User: The target is a RING-type E3 ubiquitin transferase from the gambiae species complex.

Target sequence: MPTFLKCDLCDKFCLALGDNDQNRRHKASCISAQVQEIDKVFSRKKTCAICLEVVLEKNPPAERRFGILPKCKHTFCVSCIKTWRSTTEYPETLRKGCPICRVHSSFFFPCKVWAEDEREKKRQYAIYRSILKKIDCKRYNQGAGACPFGERCHFRHGRAAEVTICI

Starting minibinder: NQYRREMRDMRADLRMNRQALRKYQAKLKGDSPEDRRLRRIIRKLERHIRELLEEIRPNPEEAEDDAELEREVDREWRRDVYGIQ

Predicted starting complex, target first:
């Protein structure tokens, strides 16, 4: 049986003697998982200012997402902020303002962890954008259609049959 | 080629760990139970960062690519949040 060494990050015997690449990949995954767990612990306390529910305890599980406003620190679940911003009874300036402090944010973005300061929000927004950029934009339709957002579109604008193989 | 992918992966790991480290250091308040958990992960992050720095070979070109990626993220944020180009 192969001998395993103890990982000093998780205390499990999972490092293989002589396999530096596998051990490095484990440590990267291991610390990343611990970081994610810490972030979840801090997010579990946050209550939506509209529905008054703890966001990460809502049902069904798809409701367990924050709607992050870039310019304020008030906490909302995605559903409540989406509903607020969709209301046609209010002028756009009110709808795009925070329901609590009225500070204007032109958009919101979904996030499974709470992000409070600007550095945290910028990081989470970049992650969100990178995920969307991997999804083909249906309106652009791989160059065959016209996307009304152009270069500002959050989705991928790749050309059809563009398979470039570097030799 | 495998070597270049490994270095790229290690640099990405380093970036993530430095970002997490800064975030958690900023969250420390005092003697709360959350602070104890934060100090524990901070020590693990510092250890892992030190190990990565011992293995990463300096590459000025890739260091500049990383810096440009960070500037792109900042430009995107400023554009989308503040309307600045």
């Amino acid at each position: 049986m192969p001998t395993f060494l103890k990982c000093d990050l998780c205390d499990k015997f999972c490092l293989a003697l002589g396999d530096n690449d596998q051990n490095r990949r484990h440590k990267a995954s291991c610390i990343s998982a611990q970081v994610q767990e810490i972030d979840k612990v801090f997010s579990r306390k946050k209550t939506c200012a509209i529905c008054l529910e703890v966001v990460l305890e809502k049902n069904p599980p798809a409701e367990r997402r924050f709607g992050i406003l870039p310019k304020c620190k008030h906490t909302f679940c995605v559903s409540c902020i989406k509903t607020w911003r969709s209301t046609t009874e209010y002028p756009e300036t009110l709808r795009k303002g925070c329901p609590i402090c009225r500070v204007h944010s032109s958009f919101f973005f979904p996030c499974k962890v709470w992000a409070e300061d600007e550095r945290e929000k910028k990081r989470q927004y970049a992650i969100y954008r990178s995920i969307l950029k991997k999804i083909d934009c249906k309106r652009y339709n791989q160059g065959a259609g016209a996307c009304p957002f152009g270069e500002r579109c959050h989705f991928r604008h790749g050309r059809a049959a563009e398979v470039t193989i570097c030799i | 080629n495998q070597y270049r992918r490994e270095m790229r992966d290690m640099r990405a790991d380093l970036r993530m760990n430095r970002q997490a480290l800064r975030k958690y250091q900023a969250k420390l308040k005092g003697d709360s139970p959350e602070d104890r958990r934060l100090r524990r992960i901070i020590r693990k992050l510092e250890r892992h960062i030190r190990e990565l720095l011992e293995e990463i070979r300096p590459n000025p070109e890739e260091a500049e690519d990383d810096a440009e990626l960070e500037r792109e993220v900042d430009r995107e944020w400023r554009r989308d949040v503040y309307g600045i180009q």

Advisor: Every structure and outcome here is a computed prediction, not a laboratory measurement.

User: In the binder's first helix, Lys23 forms a salt bridge with target Asp39 and rests against Glu120, while binder Lys27 pairs with that same glutamate. Is a variant with Lys23Leu and Lys27Met predicted to bind worse than the reference, for now the starting design?

Advisor: Yes, far worse, and the prediction cannot place it reliably. Uncharged side chains leave that acidic patch without its partners, which probably explains the loss, though the two swaps' shares are unknown.

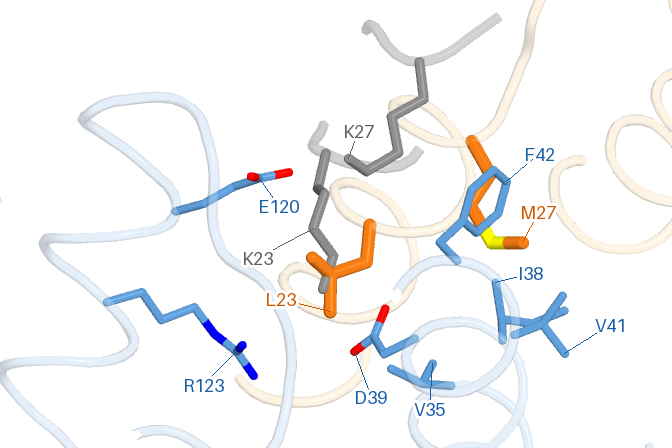
Lys23Leu and Lys27Met overlaid on the earlier pose near target Asp39 and Glu120, with old side chains gray, new ones orange and target residues blue. Each close-up shows one of several predicted models, with close polar atoms joined by dashes; the text counts only contacts that most of the models share.

User: Glu55, in the binder's second helix, forms a salt bridge with target Arg24. How would a variant carrying Glu55Lys fare?

Advisor: Likely far worse than the reference. No dependable binding arrangement emerges, plausibly because reversing the charge turns attraction to the arginine into repulsion.

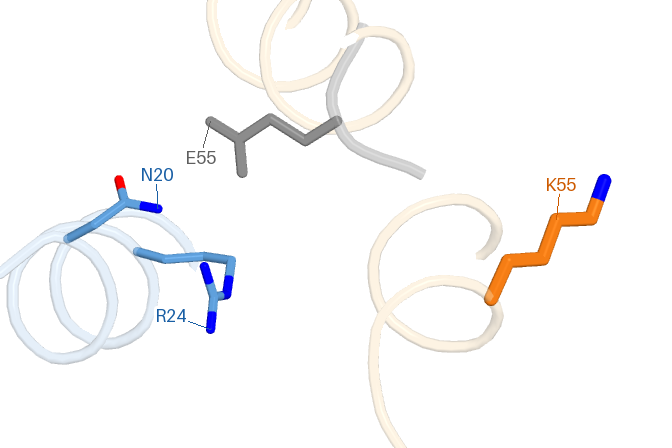
Glu55Lys overlaid on the earlier pose beside target Asn20 and Arg24.

User: Glu76, in the binder's third helix, touches target Tyr125 and makes a salt bridge with Arg129. Is binding predicted to improve with Glu76Gln?

Advisor: No, it stays about the same, so the reference stands. Glutamine still lies against target Arg129 but loses the salt bridge and the tyrosine contact. Binder Arg79 also moves away from that arginine, so less repulsion may offset less attraction.

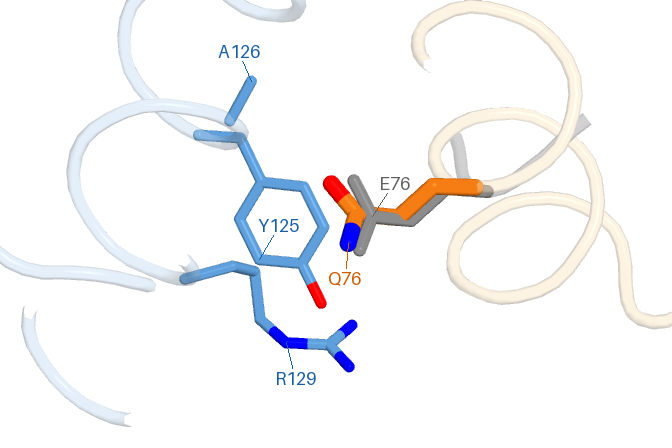
Glu76Gln with target Tyr125, Ala126 and Arg129.

User: Binder Asp13, in the first helix, sits against target Ala28. Is the Asp13Tyr variant expected to bind worse?

Advisor: Yes, far worse, and its position on the target becomes uncertain. The ring may be too bulky so close to the target helix, and the lost negative charge could also matter.

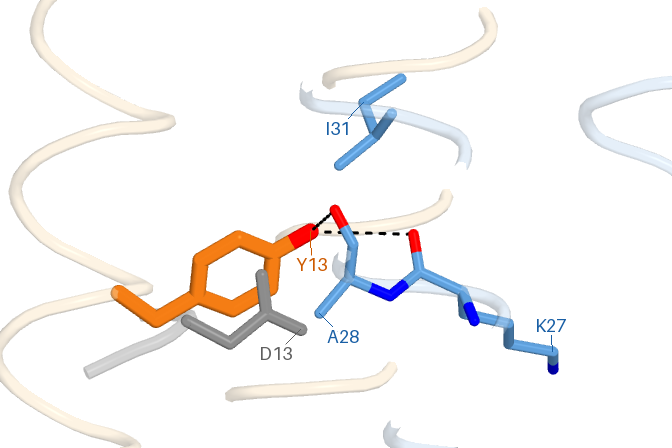
Asp13Tyr with target Lys27, Ala28 and Ile31.

User: Suppose the binder carries Lys23Arg, changing the lysine that meets target Asp39 and Glu120. How would it fare?

Advisor: Likely better, and this variant becomes the reference. Arginine keeps both interactions, although it comes near the like-charged target Arg123, which binder Gln19 stops resting against. Its broad, positive tip may suit the acidic patch better, but the contacts show no clear gain.

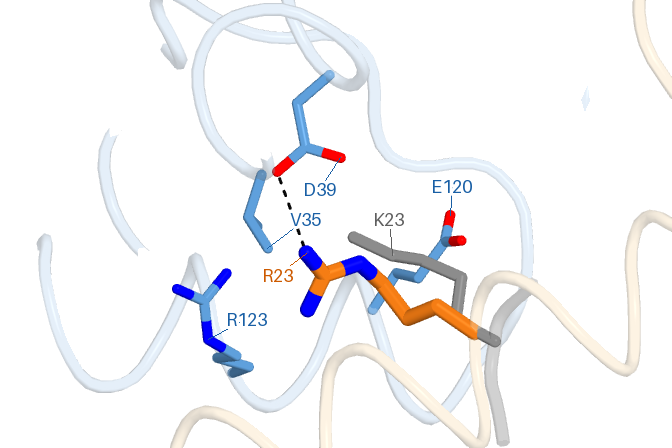
Lys23Arg with target Val35, Asp39, Glu120 and Arg123.

User: Binder Glu6, in the first helix, pairs with target Arg24 but lies near the acidic Asp21. Binder His48, in the second, touches target Lys27. Do Glu6Tyr and His48Met together improve predicted binding?

Advisor: No, it gets worse, and neither is kept. Tyrosine leans on target Arg24 without a salt bridge, while methionine touches target Lys27 and adds Leu9. Binder Asp13 also leaves target Ala28. The lost charge pair may outweigh the added nonpolar contact, but either swap could be responsible.

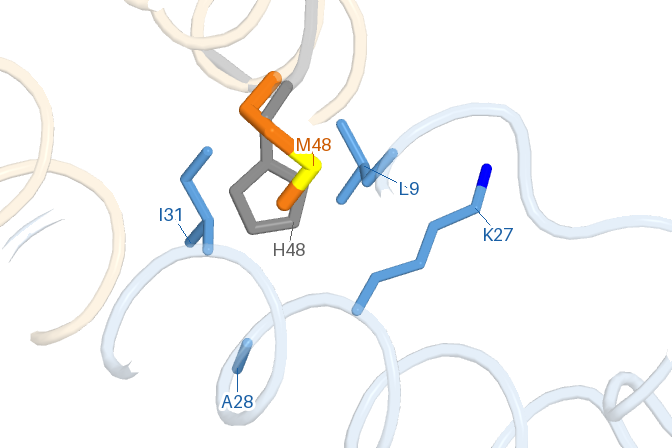
His48Met with target Leu9, Lys27, Ala28 and Ile31.

User: Is predicted binding worse with Asp13Ser, at the binder position facing target Ala28?

Advisor: Yes, worse, though less severely than with tyrosine. Serine only grazes the alanine. Since both a smaller and a larger neutral residue lose ground, aspartate's size or its charge near the basic stretch of this target helix may matter.

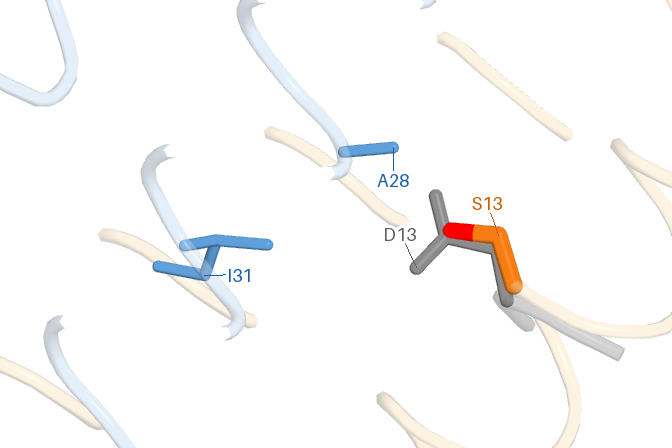
Asp13Ser with target Ala28 and Ile31.

User: In the third helix, binder Asp80 contacts target Phe107, hydrogen-bonds to Tyr125 and pairs with Arg129. How would Asp80Glu fare?

Advisor: Likely on par with the reference, which stays. Glutamate keeps the salt bridge and touches both aromatic rings, losing the hydrogen bond to target Tyr125 while its backbone gains one to Ser106. Either acid seems to fit.

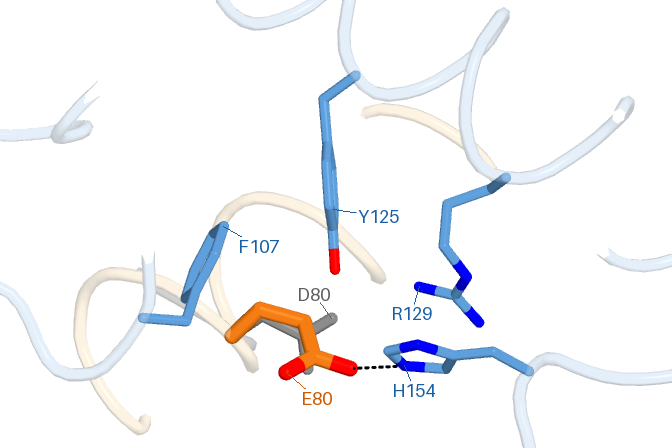
Asp80Glu with target Phe107, Tyr125, Arg129 and His154.

User: Binder Glu34, in the second helix, forms a salt bridge with target Lys45. Does the binder do better with Glu34Ala?

Advisor: No, predicted binding is worse. Alanine touches target Phe42, and binder Met16 loses its contact with target Ser32. A small nonpolar contact apparently cannot replace the charge pair.

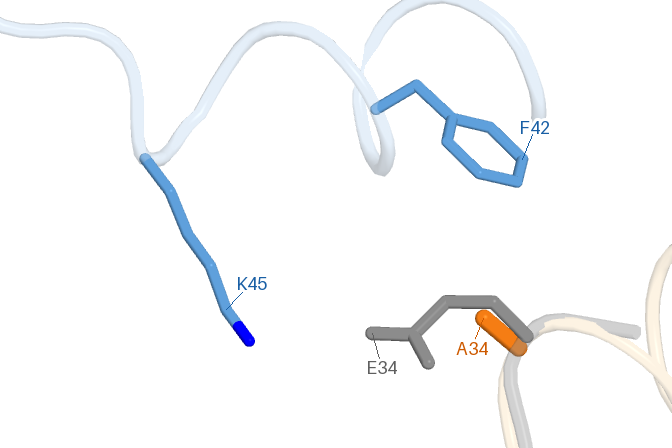
Glu34Ala with target Phe42 and Lys45.

User: Binder Arg23 pairs with target Asp39, touches Glu120 and lies near Arg123. Is the Arg23Tyr variant expected to bind worse?

Advisor: Yes, far worse. Tyrosine still touches target Glu120, but the salt bridge is gone. The binder's second helix gains contacts with target Gln34 and Val41, while its first loses contacts with Ala28, Ser32 and Val35. Together with the leucine, lysine and arginine results, this suggests that position 23 needs a positive charge in this pose.

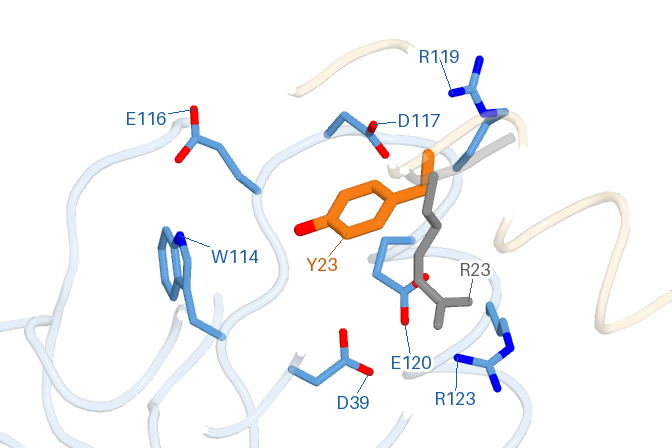
Arg23Tyr with target Asp39, Arg119, Glu120 and Arg123.

User: In the first helix, binder Asn17 just brushes target Ile31, and binder Ala26 has no lasting contact. How would the binder fare with Asn17Asp and Ala26Val?

Advisor: Likely on par with the reference, so neither carries forward. Aspartate brushes the isoleucine just as lightly, and valine stays clear of the target. Contact with target Ala28 passes from binder Asp13 to His48. Both sites are probably too peripheral here for modest swaps to matter.

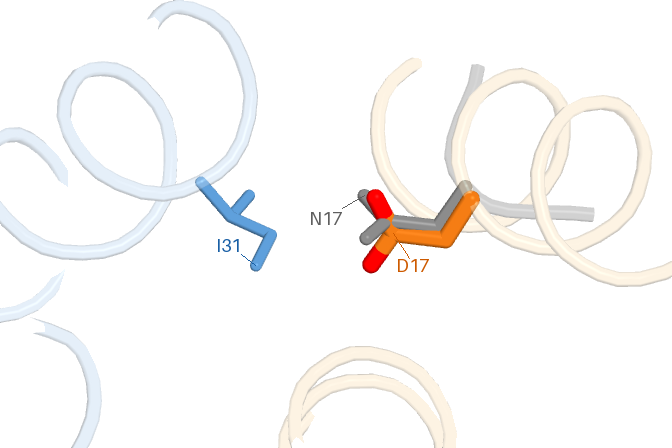
Asn17Asp beside target Ile31.

User: Binder Glu6 pairs with target Arg24, and binder Tyr82, in the third helix, rests on target Lys71 and hydrogen-bonds to Glu118. Is predicted binding better with Glu6Asp and Tyr82Lys?

Advisor: No, about the same, and the reference stays. Aspartate preserves the salt bridge, while lysine makes no persistent contact. Binder Trp77 gains contact with target Phe107, and the backbone of binder Val81 bonds to target Ser106, which may compensate for the missing tyrosine.

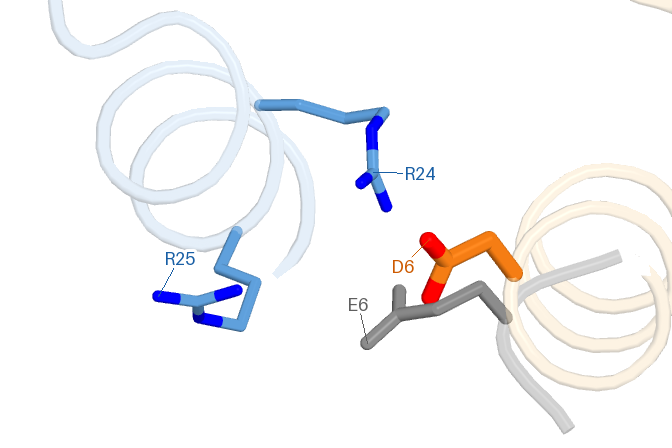
Glu6Asp with target Arg24 and Arg25.

User: Binder His48 touches target Lys27, while binder Asp65, in the third helix, has no regular partner on the target. Is a variant with His48Val and Asp65Glu expected to bind worse?

Advisor: No, it is predicted to bind better, and both swaps enter the reference. Valine settles against target Leu9 and Ile31, while Glu65 stays out of contact. Binder Asp13 and Met16 let go of target Ala28 and Ser32. A compact hydrophobic residue plausibly suits that nonpolar patch, but the gain belongs to the pair, as neither swap appears alone.

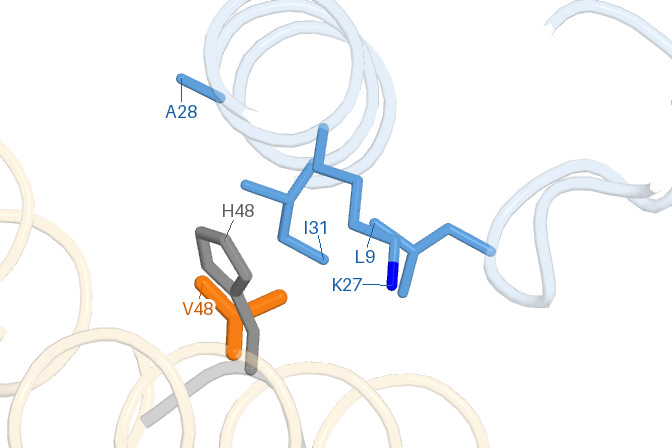
His48Val with target Leu9, Lys27, Ala28 and Ile31.

User: Binder Asn17 skims target Ile31, and binder Ala20, a helical turn along, sits against target Val35. How would Asn17Arg with Ala20Leu fare?

Advisor: Likely far worse than the reference, with no trustworthy placement on the target. Both swaps add bulk and may hold the helices apart, though their effects cannot be separated.

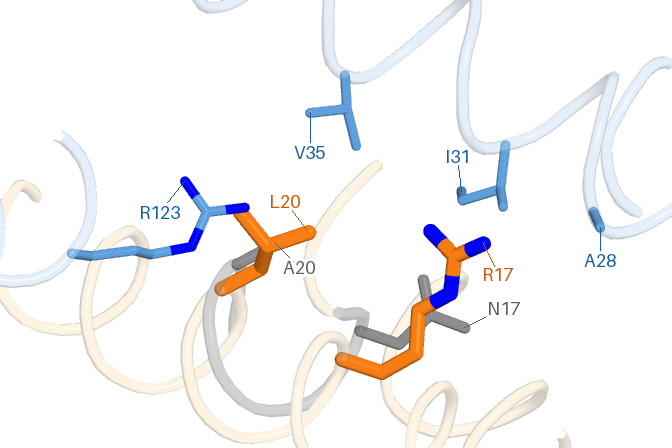
Ala20Leu and Asn17Arg with target Ala28, Ile31, Val35 and Arg123.

User: Does Ala20Ile alone, at that contact with target Val35, improve predicted binding?

Advisor: No, it is far worse. Isoleucine still touches the valine, so the contacts don't explain the drop. Given the leucine variant too, the site may have room only for a small side chain.

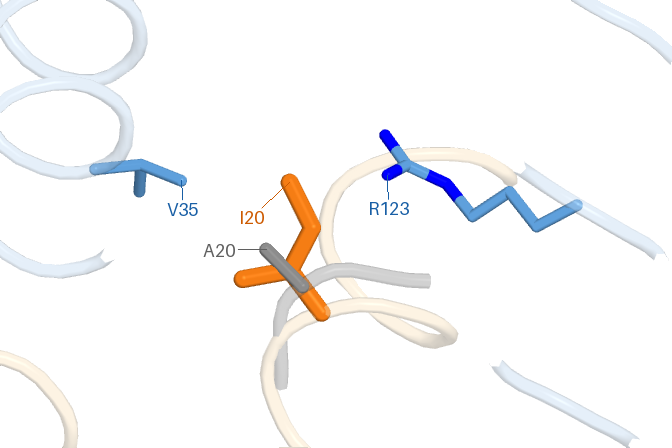
Ala20Ile with target Val35 and Arg123.

User: Binder Tyr24, in the first helix, lies against target Val35 and Ile38, hydrogen-bonding to the Val35 backbone and to Asp39. Is the Tyr24His variant predicted to bind worse?

Advisor: No, better, and it becomes the reference. Histidine keeps the hydrogen bond to target Asp39 and rests against that residue, Ile38 and Phe42, leaving Val35. The pose shifts: binder Tyr3 hydrogen-bonds to target Asp21, and binder Glu6 pairs with target Arg25. Binder Ala20 leaves target Val35, and binder Glu6 and Arg22 move away from the like-charged target Asp21 and Arg119, respectively. The smaller polar ring may let the whole helix seat more favorably.

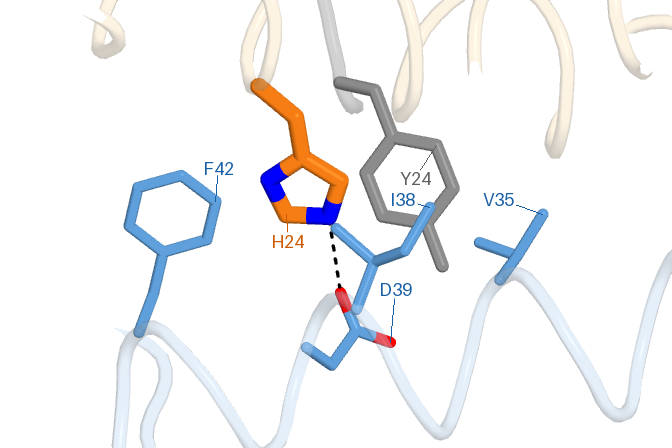
Tyr24His with target Val35, Ile38, Asp39 and Phe42.

User: Which design is best overall?

Advisor: The one carrying Lys23Arg, Tyr24His, His48Val and Asp65Glu. It is predicted to bind far better than the starting design, with a confidently modelled interface.

Final sequence: NQYRREMRDMRADLRMNRQALRRHQAKLKGDSPEDRRLRRIIRKLERVIRELLEEIRPNPEEAEEDAELEREVDREWRRDVYGIQ

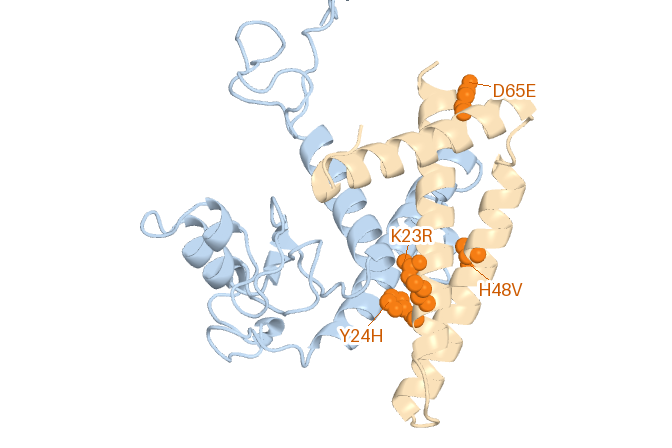
The final complex, with the target pale blue, the binder pale orange and side chains that differ from the start as orange spheres.

User: What does this target want from a binder?

Advisor: The predictions favor a nonpolar center with well-matched charges around it. Binder Leu21, Leu45, Val48 and Ile49 cover the patch formed by target Leu9, Ile31 and Val35. Binder position 24 does better with histidine than tyrosine, reaching target Ile38, Asp39 and Phe42, and position 20 does best as alanine.

Positive residues are favored at binder position 23, preferably arginine, and probably at 27, which pairs with target Glu120. In the final pose, however, Arg23 lies against target Arg119 and no longer pairs with Asp39, so its role may have changed. Acids are favored at binder positions 13, 34 and 55, and probably at 6. Binder Glu6, Glu34 and Glu55 end up paired with target Arg25, Arg44 and Arg24, respectively.

In the third helix, binder Trp77 rests on target Lys121, Lys122 and Tyr125, and Val81 on Pro70 and Phe107, though neither is varied here. Their neighbors look tolerant: binder position 80 accepts either acid, 76 accepts glutamine, and 82 accepts lysine, at least alongside Glu6Asp.

The predictions argue against bulk at binder positions 13 and 20, removing the charge at 13, 23 or 34, and reversing it at 55.